Seeking a nanobody for a bacterial secondary thiamine-phosphate synthase enzyme

Target enzyme: MPRLVGPEQSRLDTFTGSLSYASSSRGEFIDITGDVSDLVWRSGVRNGIVHVHSWHTTAAIRVNENEPLLMDDFRRMLDRLAPPGGYEHDDMERRVGVPPDEPRNGHSHCQHLLLSSSESLPVQERQLLLGPWQRVFLIELDSPRQRQVTVQVAGM

Starting nanobody, numbered sequentially along its chain: QVQLQESGGGLVQAGGSLRLSCAASGTELSKHATGWYRQAPGKEREFVATILRSGTIDYADSVKGRFTISRDNAKNTVYLQMNSLKPEDTAVYYCAVIQVGGPPTRYWGQGTQVTVSS

In silico complex, binder last:
């Protein structure tokens, strides 16, 4: 006779790592898959979830195929949906507390809104679980900058 | 085919130094996360030091200030300079690279033994 086996009592472990990247241009897709996978392994978490989080409102995290022509298609799509120019955010005279040298980047914020700052992905057998075409990207939407990414792994 | 070959291990007295090398073929180390790990008898393999794809370097707390990781891109080789060695550093040291050619795959070298006597 089969019996139901309840969940094993165990503590959820967490690990938090940081990544930093120097972006080269607007529309750069930085493949960070390897670095995320390294942090997953280092975490010691065997089965769980990794959360990959951009610290920036003009740099996004997404999963897609790493193919250069497809990257060109993505750039055209984003610029079609949120083209440069015409944003209220870029009217510096109407804003309060504007930092010196604030860029005119309303389009970058809108493109970020369409994408996301984070991805959550499965961890299985101490490995980042991805399909054969999936890569984790940090996407620069504004200009060359130093970009911070947090990788948090949680599980057992 | 990715191949990693460690060298430079050996027997050393506590307080001594060793420099490990890891020569790679079938992959370009500068394009991937690359690092050093170690495994003592009866223990799980643990992280020692990593150079990320971005060039950012990280160390395990137990080795900070004593070990230095570096990479020579022209020689496609990663190094671990180990100073102020302690008996608890005794382990097989492995280099590894994470190559993304589909799902991320971690490739390991054969390992090199480091033994630190008291």
């Amino acid at each position: 006779m089969p019996r139901l086996v309840g969940p094993e009592q165990s503590r959820l472990d967490t690990f938090t790592g940081s990544l930093s990247y120097a972006s080269s241009s607007r529309g750069e897709f930085i493949d960070i898959t390897g670095d995320v996978s390294d942090l997953v392994w280092r975490s010691g978490v065997r089965n769980g979830i990794v959360h990959v989080h951009s610290w920036h409102t003009t740099a996004a995290i997404r999963v897609n195929e790493n193919e250069p022509l497809l990257m060109d298609d993505f750039r055209r799509m984003l610029d079609r949906l949120a083209p440069p120019g015409g944003y209220e955010h870029d009217d510096m005279e109407r804003r309060v507390g504007v930092p010196p040298d604030e860029p005119r980047n309303g389009h970058s914020h809108c493109q970020h809104l369409l994408l996301s700052s984070s991805e959550s992905l499965p961890v299985q057998e101490r490995q980042l679980l991805l399909g054969p075409w999936q890569r984790v990207f940090l996407i620069e939407l504004d200009s060359p900058r130093q970009r911070q990414v947090t990788v948090q792994v949680a599980g057992m | 085919q990715v191949q990693l070959q460690e060298s430079g291990g050996g027997l050393v007295q506590a307080g001594g130094s060793l420099r490990l090398s890891c020569a790679a073929s079938g992959t370009e180390l500068s394009k991937h996360a690359t690092g050093w790990y170690r495994q003592a008898p009866g223990k799980e393999r643990e992280f020692v030091a990593t150079i990320l794809r971005s060039g950012t370097i990280d160390y395990a707390d137990s080795v900070k200030g004593r070990f230095t990781i570096s990479r020579d891109n022209a020689k496609n080789t990663v190094y671990l300079q180990m100073n102020s060695l302690k008996p608890e550093d005794t382990a097989v040291y492995y280099c590894a690279v994470i190559q993304v050619g589909g799902p991320p795959t971690r490739y390991w070298g054969q390992g090199t033994q480091v033994t630190v006597s008291s």

Every structure here is predicted, and every verdict on binding is computed from those structures rather than measured.

In the starting binder, V100 of the CDR3 loop rests against the target's T33 and R135. What does V100→R do?

Prediction: The variant is far less likely to bind, and the model finds no reliable placement for it. A long, positive side chain probably fits poorly beside the target's own arginine. The starting design remains the running best.

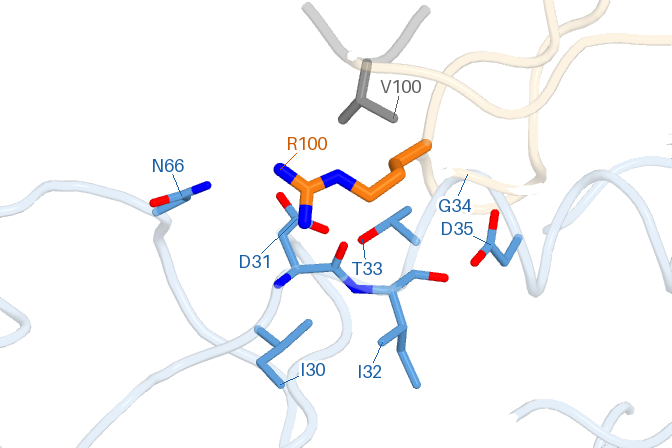
V100→R overlaid on the earlier pose near target T33, G34 and D35, with the old side chain gray, the new one orange and target residues blue. In every panel, a dashed line is a polar contact in that particular model; some don't hold up in repeat predictions, and the text doesn't count them.

The binder's R53, in CDR2, hydrogen-bonds to target D35 through its backbone. How does R53→S fare?

Prediction: The substitution is predicted to be beneficial and joins the running best. Serine keeps the backbone bond and adds a second hydrogen bond to D35. Its short hydroxyl side chain seems better placed for this carboxylate than arginine's distant charge.

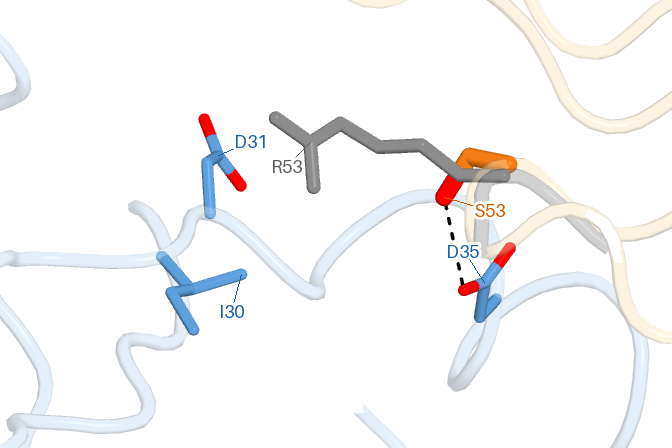
R53→S with target I30, D31 and D35.

In CDR3, binder I98 lies against S37 and D38 of a target helix. What follows from I98→P?

Prediction: Binding becomes much less likely by the model, which cannot place the nanobody with confidence. Proline restricts the backbone and removes its amide hydrogen, which may distort the base of the loop. I98 stays.

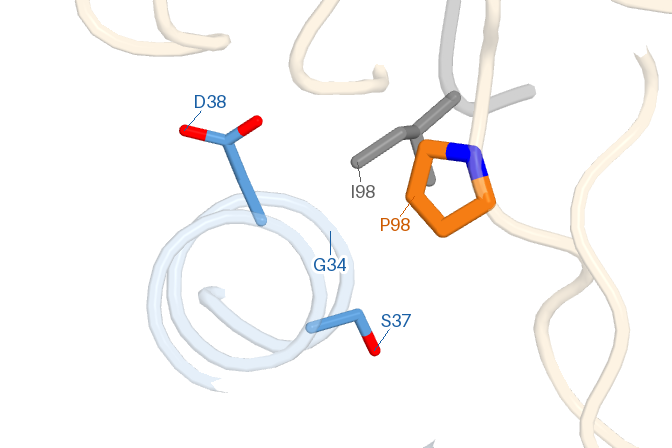
I98→P with target G34, S37 and D38.

Further along CDR3, the backbone of binder G102 hydrogen-bonds to target R135. What happens with G102→F?

Prediction: This variant is less likely to bind, by the model, and is set aside. The ring touches target P132, W133 and R135, but the backbone bond disappears and binder P103 loses contact with P132. The loop may depend on glycine's small size and flexibility.

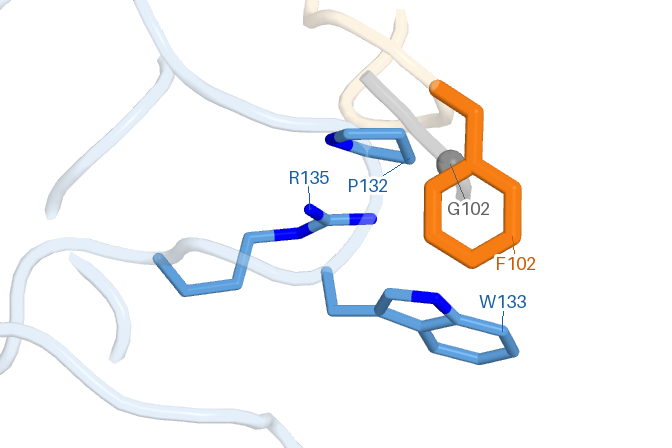
G102→F with target P132, W133 and R135.

Binder S54, in CDR2, sits against the target's Y21. What is the effect of S54→D?

Prediction: It is strongly deleterious in the model, leaving no trustworthy pose. A carboxylate may be too large or too hard to keep hydrated beside the aromatic ring, with target D35 also nearby. Serine is retained.

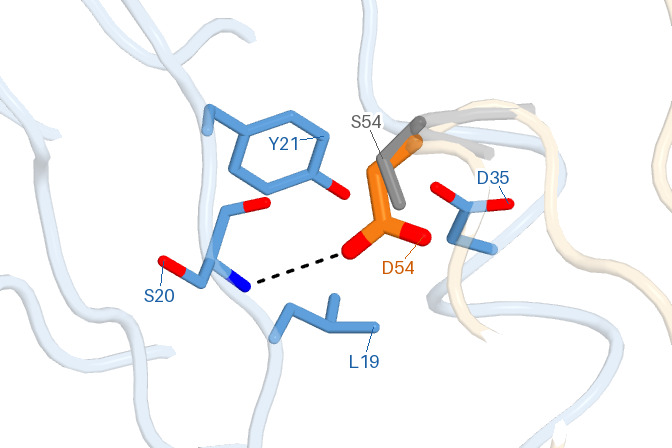
S54→D with target L19, Y21 and D35.

The binder's G101, in CDR3, makes a backbone hydrogen bond to target R135. Where does G101→D leave the design?

Prediction: The substitution is predicted to be neutral, so the running best is unchanged. Aspartate only grazes R135 and forms no salt bridge, while the backbone bond and binder V100's contact with R135 are lost. Opposite charges need not pair just because they are close.

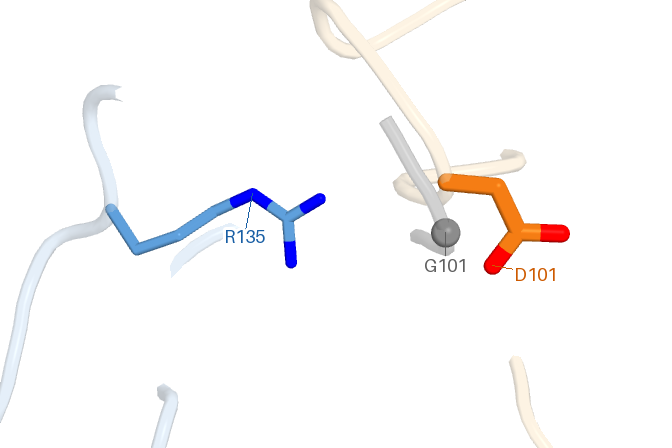
G101→D with target R135.

Return to binder I98, against target S37 and D38. What does the model make of I98→D?

Prediction: It rates the variant far less likely to bind, and I98 is kept. Aspartate touches both residues and even hydrogen-bonds to S37, but it brings a negative charge close to D38. That repulsion probably outweighs the new bond.

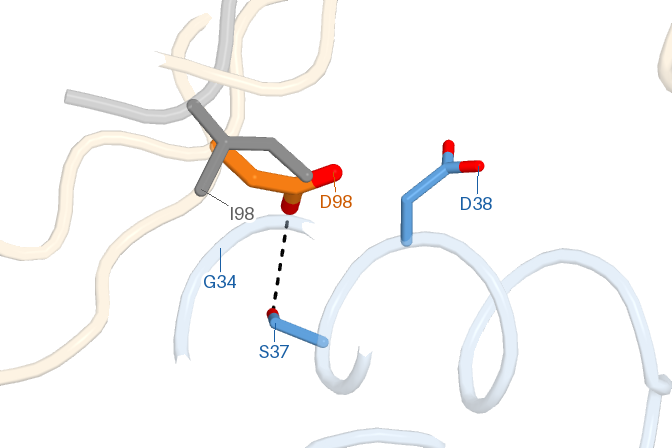
I98→D with target G34, S37 and D38.

Binder S54 still meets the ring of target Y21. How does S54→I compare?

Prediction: The model finds it strongly deleterious, so serine stays. Isoleucine also touches Y21, and the contacts alone do not explain the drop. With both a charged and a nonpolar replacement faring badly, the site may simply need a small residue.

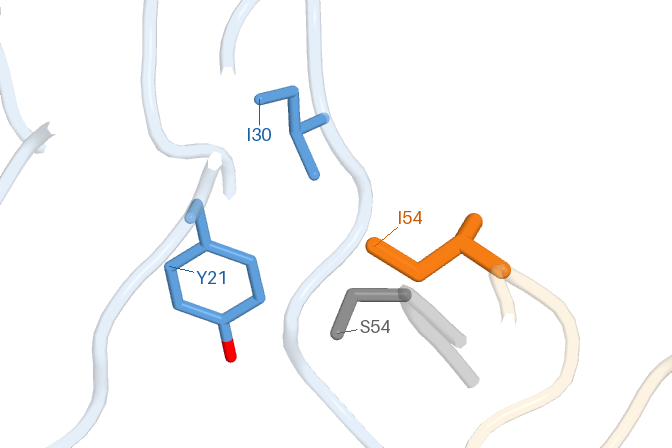
S54→I near target Y21 and I30, with the old binder overlaid on the new pose.

At binder I98, in contact with target S37 and D38, what comes of I98→V?

Prediction: The nanobody is more likely to bind, by the model, and this becomes the running best. Valine keeps the contact with D38 and trades S37 for G34. Still branched and nonpolar but one carbon smaller, it may settle more snugly where the target's glycine leaves the helix surface open.

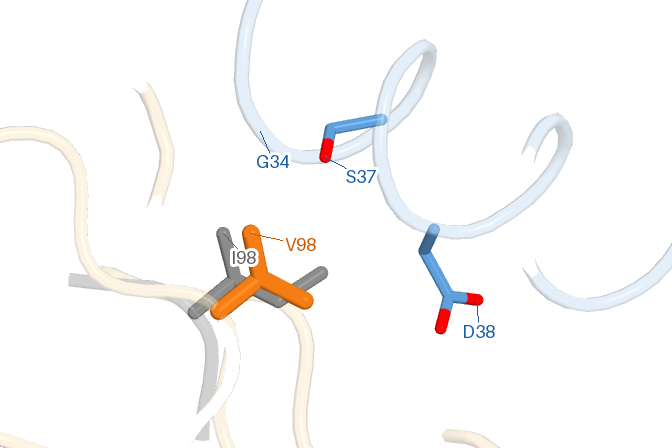
I98→V with target G34, S37 and D38.

In the running best, binder L52 of CDR2 leans on target D35 and D38. What does L52→F bring?

Prediction: The substitution is predicted to be beneficial and is carried forward. Phenylalanine stays against D35 and, in place of D38, touches target L19 and L39. The larger ring probably covers a hydrophobic patch between strand and helix more fully than leucine does.

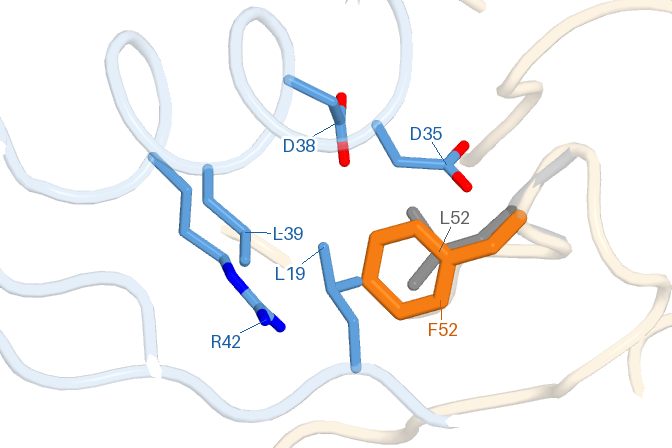
L52→F with target L19, D35, D38 and L39.

Binder V98 now fits against target G34 and D38. How does V98→R turn out?

Prediction: The modelled chance of binding falls sharply, and no dependable pose emerges. Although arginine could in principle pair with D38, it is probably too long for a space that suits a compact, nonpolar group. Valine remains.

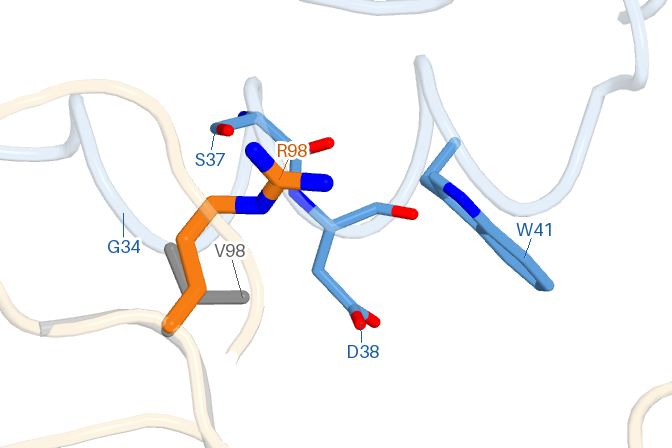
V98→R overlaid on the earlier pose near target G34, S37, D38 and W41.

In the running best, binder G102 only brushes target P132 and R135. What is the result of G102→E?

Prediction: The model judges it strongly deleterious, and it is dropped. Glutamate touches P132 without pairing with R135. Binder G101 loses its backbone bond to R135 and binder P104 leaves target S37, suggesting that a side chain here shifts the loop.

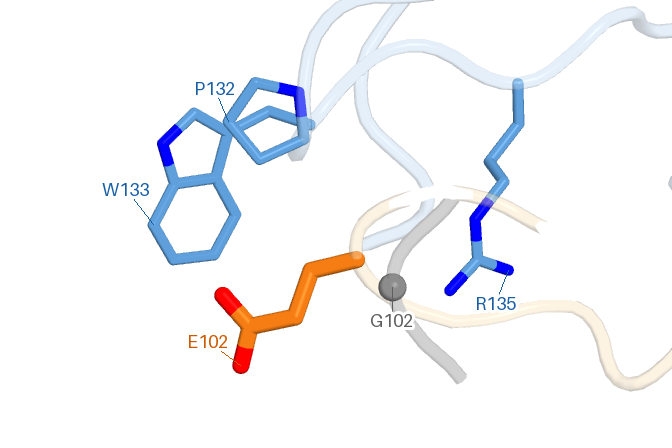
G102→E with target P132, W133 and R135.

Take the same binder G102, lightly touching target P132 and R135. What about G102→P?

Prediction: Binding is less likely by the model, so glycine is kept. Proline rests on P132, but binder P104 again loses target S37. Like the other replacements here, it seems to gain a local contact at the expense of its neighbors' fit.

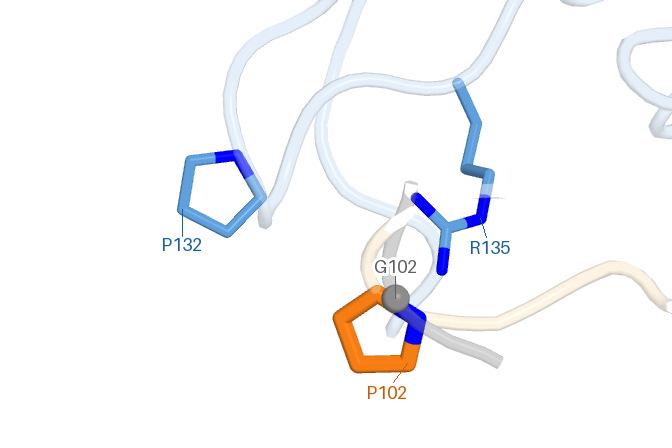
G102→P with target P132 and R135.

The binder's R106, in CDR3, forms a salt bridge with target D38 and lies against W41. What happens with R106→S?

Prediction: The variant is much less likely to bind, by the model, which gives it no convincing position on the target. Serine has neither the charge for D38 nor the reach to cover the tryptophan, and either loss could be responsible. R106 stays.

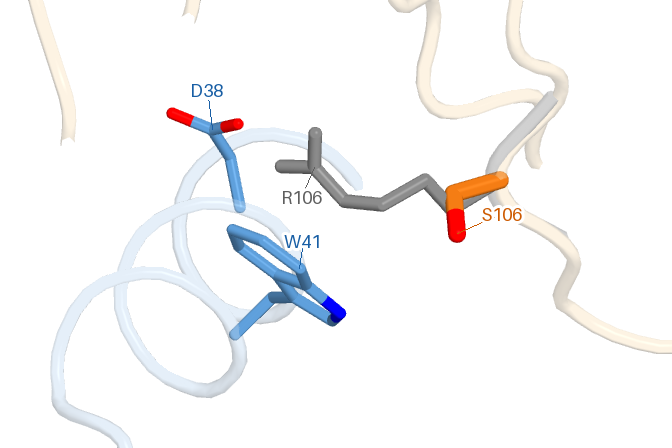
R106→S overlaid on the earlier pose near target D38 and W41.

Binder G101 still offers its backbone hydrogen bond to target R135. How does G101→Y fare?

Prediction: It is predicted to be deleterious and is not adopted. The bond survives, while binder V100 exchanges its packing against R135 for a backbone hydrogen bond. These contacts do not clearly explain the decline, though the bulky ring may suit the loop less well than glycine or aspartate.

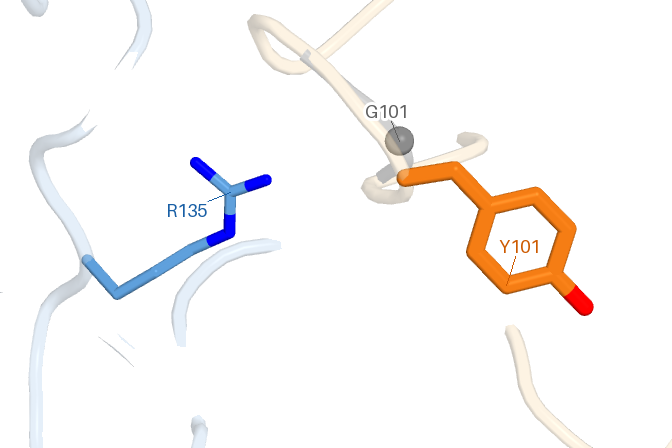
G101→Y with target R135.

Binder F52 covers target L19, D35 and L39. What does F52→R do?

Prediction: The model makes binding far less likely, and phenylalanine is retained. Arginine touches L19 and D35 but loses L39 and puts its charge near target R42. Binder S53 loses both bonds to D35, and binder A33, in CDR1, parts from target D38. Repulsion and poorer hydrophobic packing probably unsettle the whole patch.

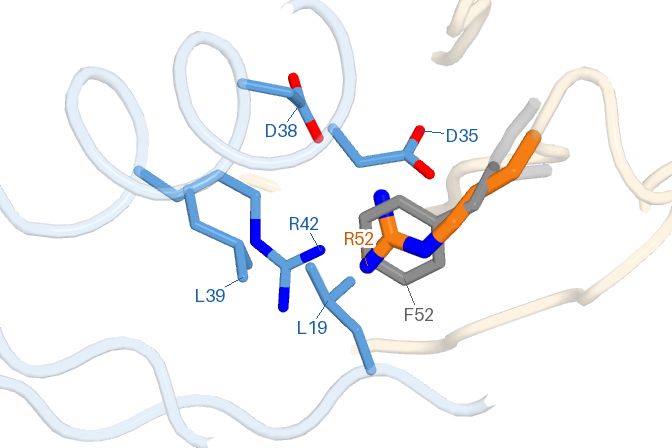
F52→R with target L19, D35, L39 and R42.

Binder S54 continues to touch target Y21. What does S54→D do now that F52 and V98 are in place?

Prediction: Once again it is strongly deleterious in the model, with no reliable pose, and serine stays. The gains elsewhere do not compensate for what is probably too large a residue at this site.

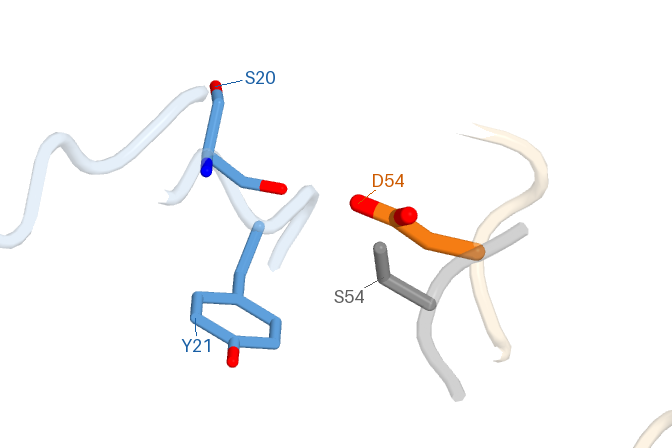
S54→D with target S20 and Y21.

The best design overall carries R53→S, I98→V and L52→F. By the model, it is far more likely to bind than the starting nanobody, and its interface is predicted with confidence.

Final nanobody: QVQLQESGGGLVQAGGSLRLSCAASGTELSKHATGWYRQAPGKEREFVATIFSSGTIDYADSVKGRFTISRDNAKNTVYLQMNSLKPEDTAVYYCAVVQVGGPPTRYWGQGTQVTVSS

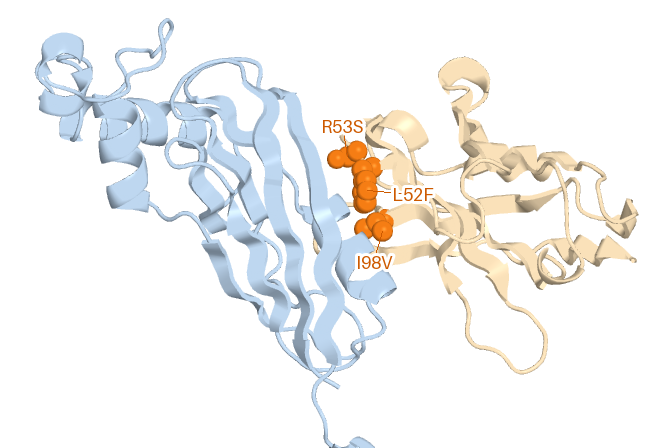
The final complex, with the target pale blue, the binder pale orange and side chains that differ from the start as orange spheres.

What, then, does this target want from a binder? The predictions favor a close fit along its helix from T33 to R42. On the binder, that means an aromatic ring at 52 for target L19 and L39, a short hydrogen-bonding side chain at 53 for D35, and a compact nonpolar one at 98 for G34 and D38. They also favor keeping a small serine at 54 against Y21, valine at 100 against T33 and R135, glycine at 102, and arginine at 106 for D38 and W41. Position 101 accepts glycine or aspartate better than tyrosine.

Other modelled contacts are untested by substitution. Binder Y37 hydrogen-bonds to target D38 and joins binder R45 and W108 against target W41. Binder F47 packs against target R42, with which binder D58 forms a salt bridge, and binder P103 and P104 meet the target loop at P132 and L130.

The predictions argue against arginine at binder positions 52, 98 and 100, aspartate or proline at 98, and added bulk at 54 or 102. They favor charge where it actually pairs, and a new contact is of little use if it sets like charges together or costs neighboring residues their hold.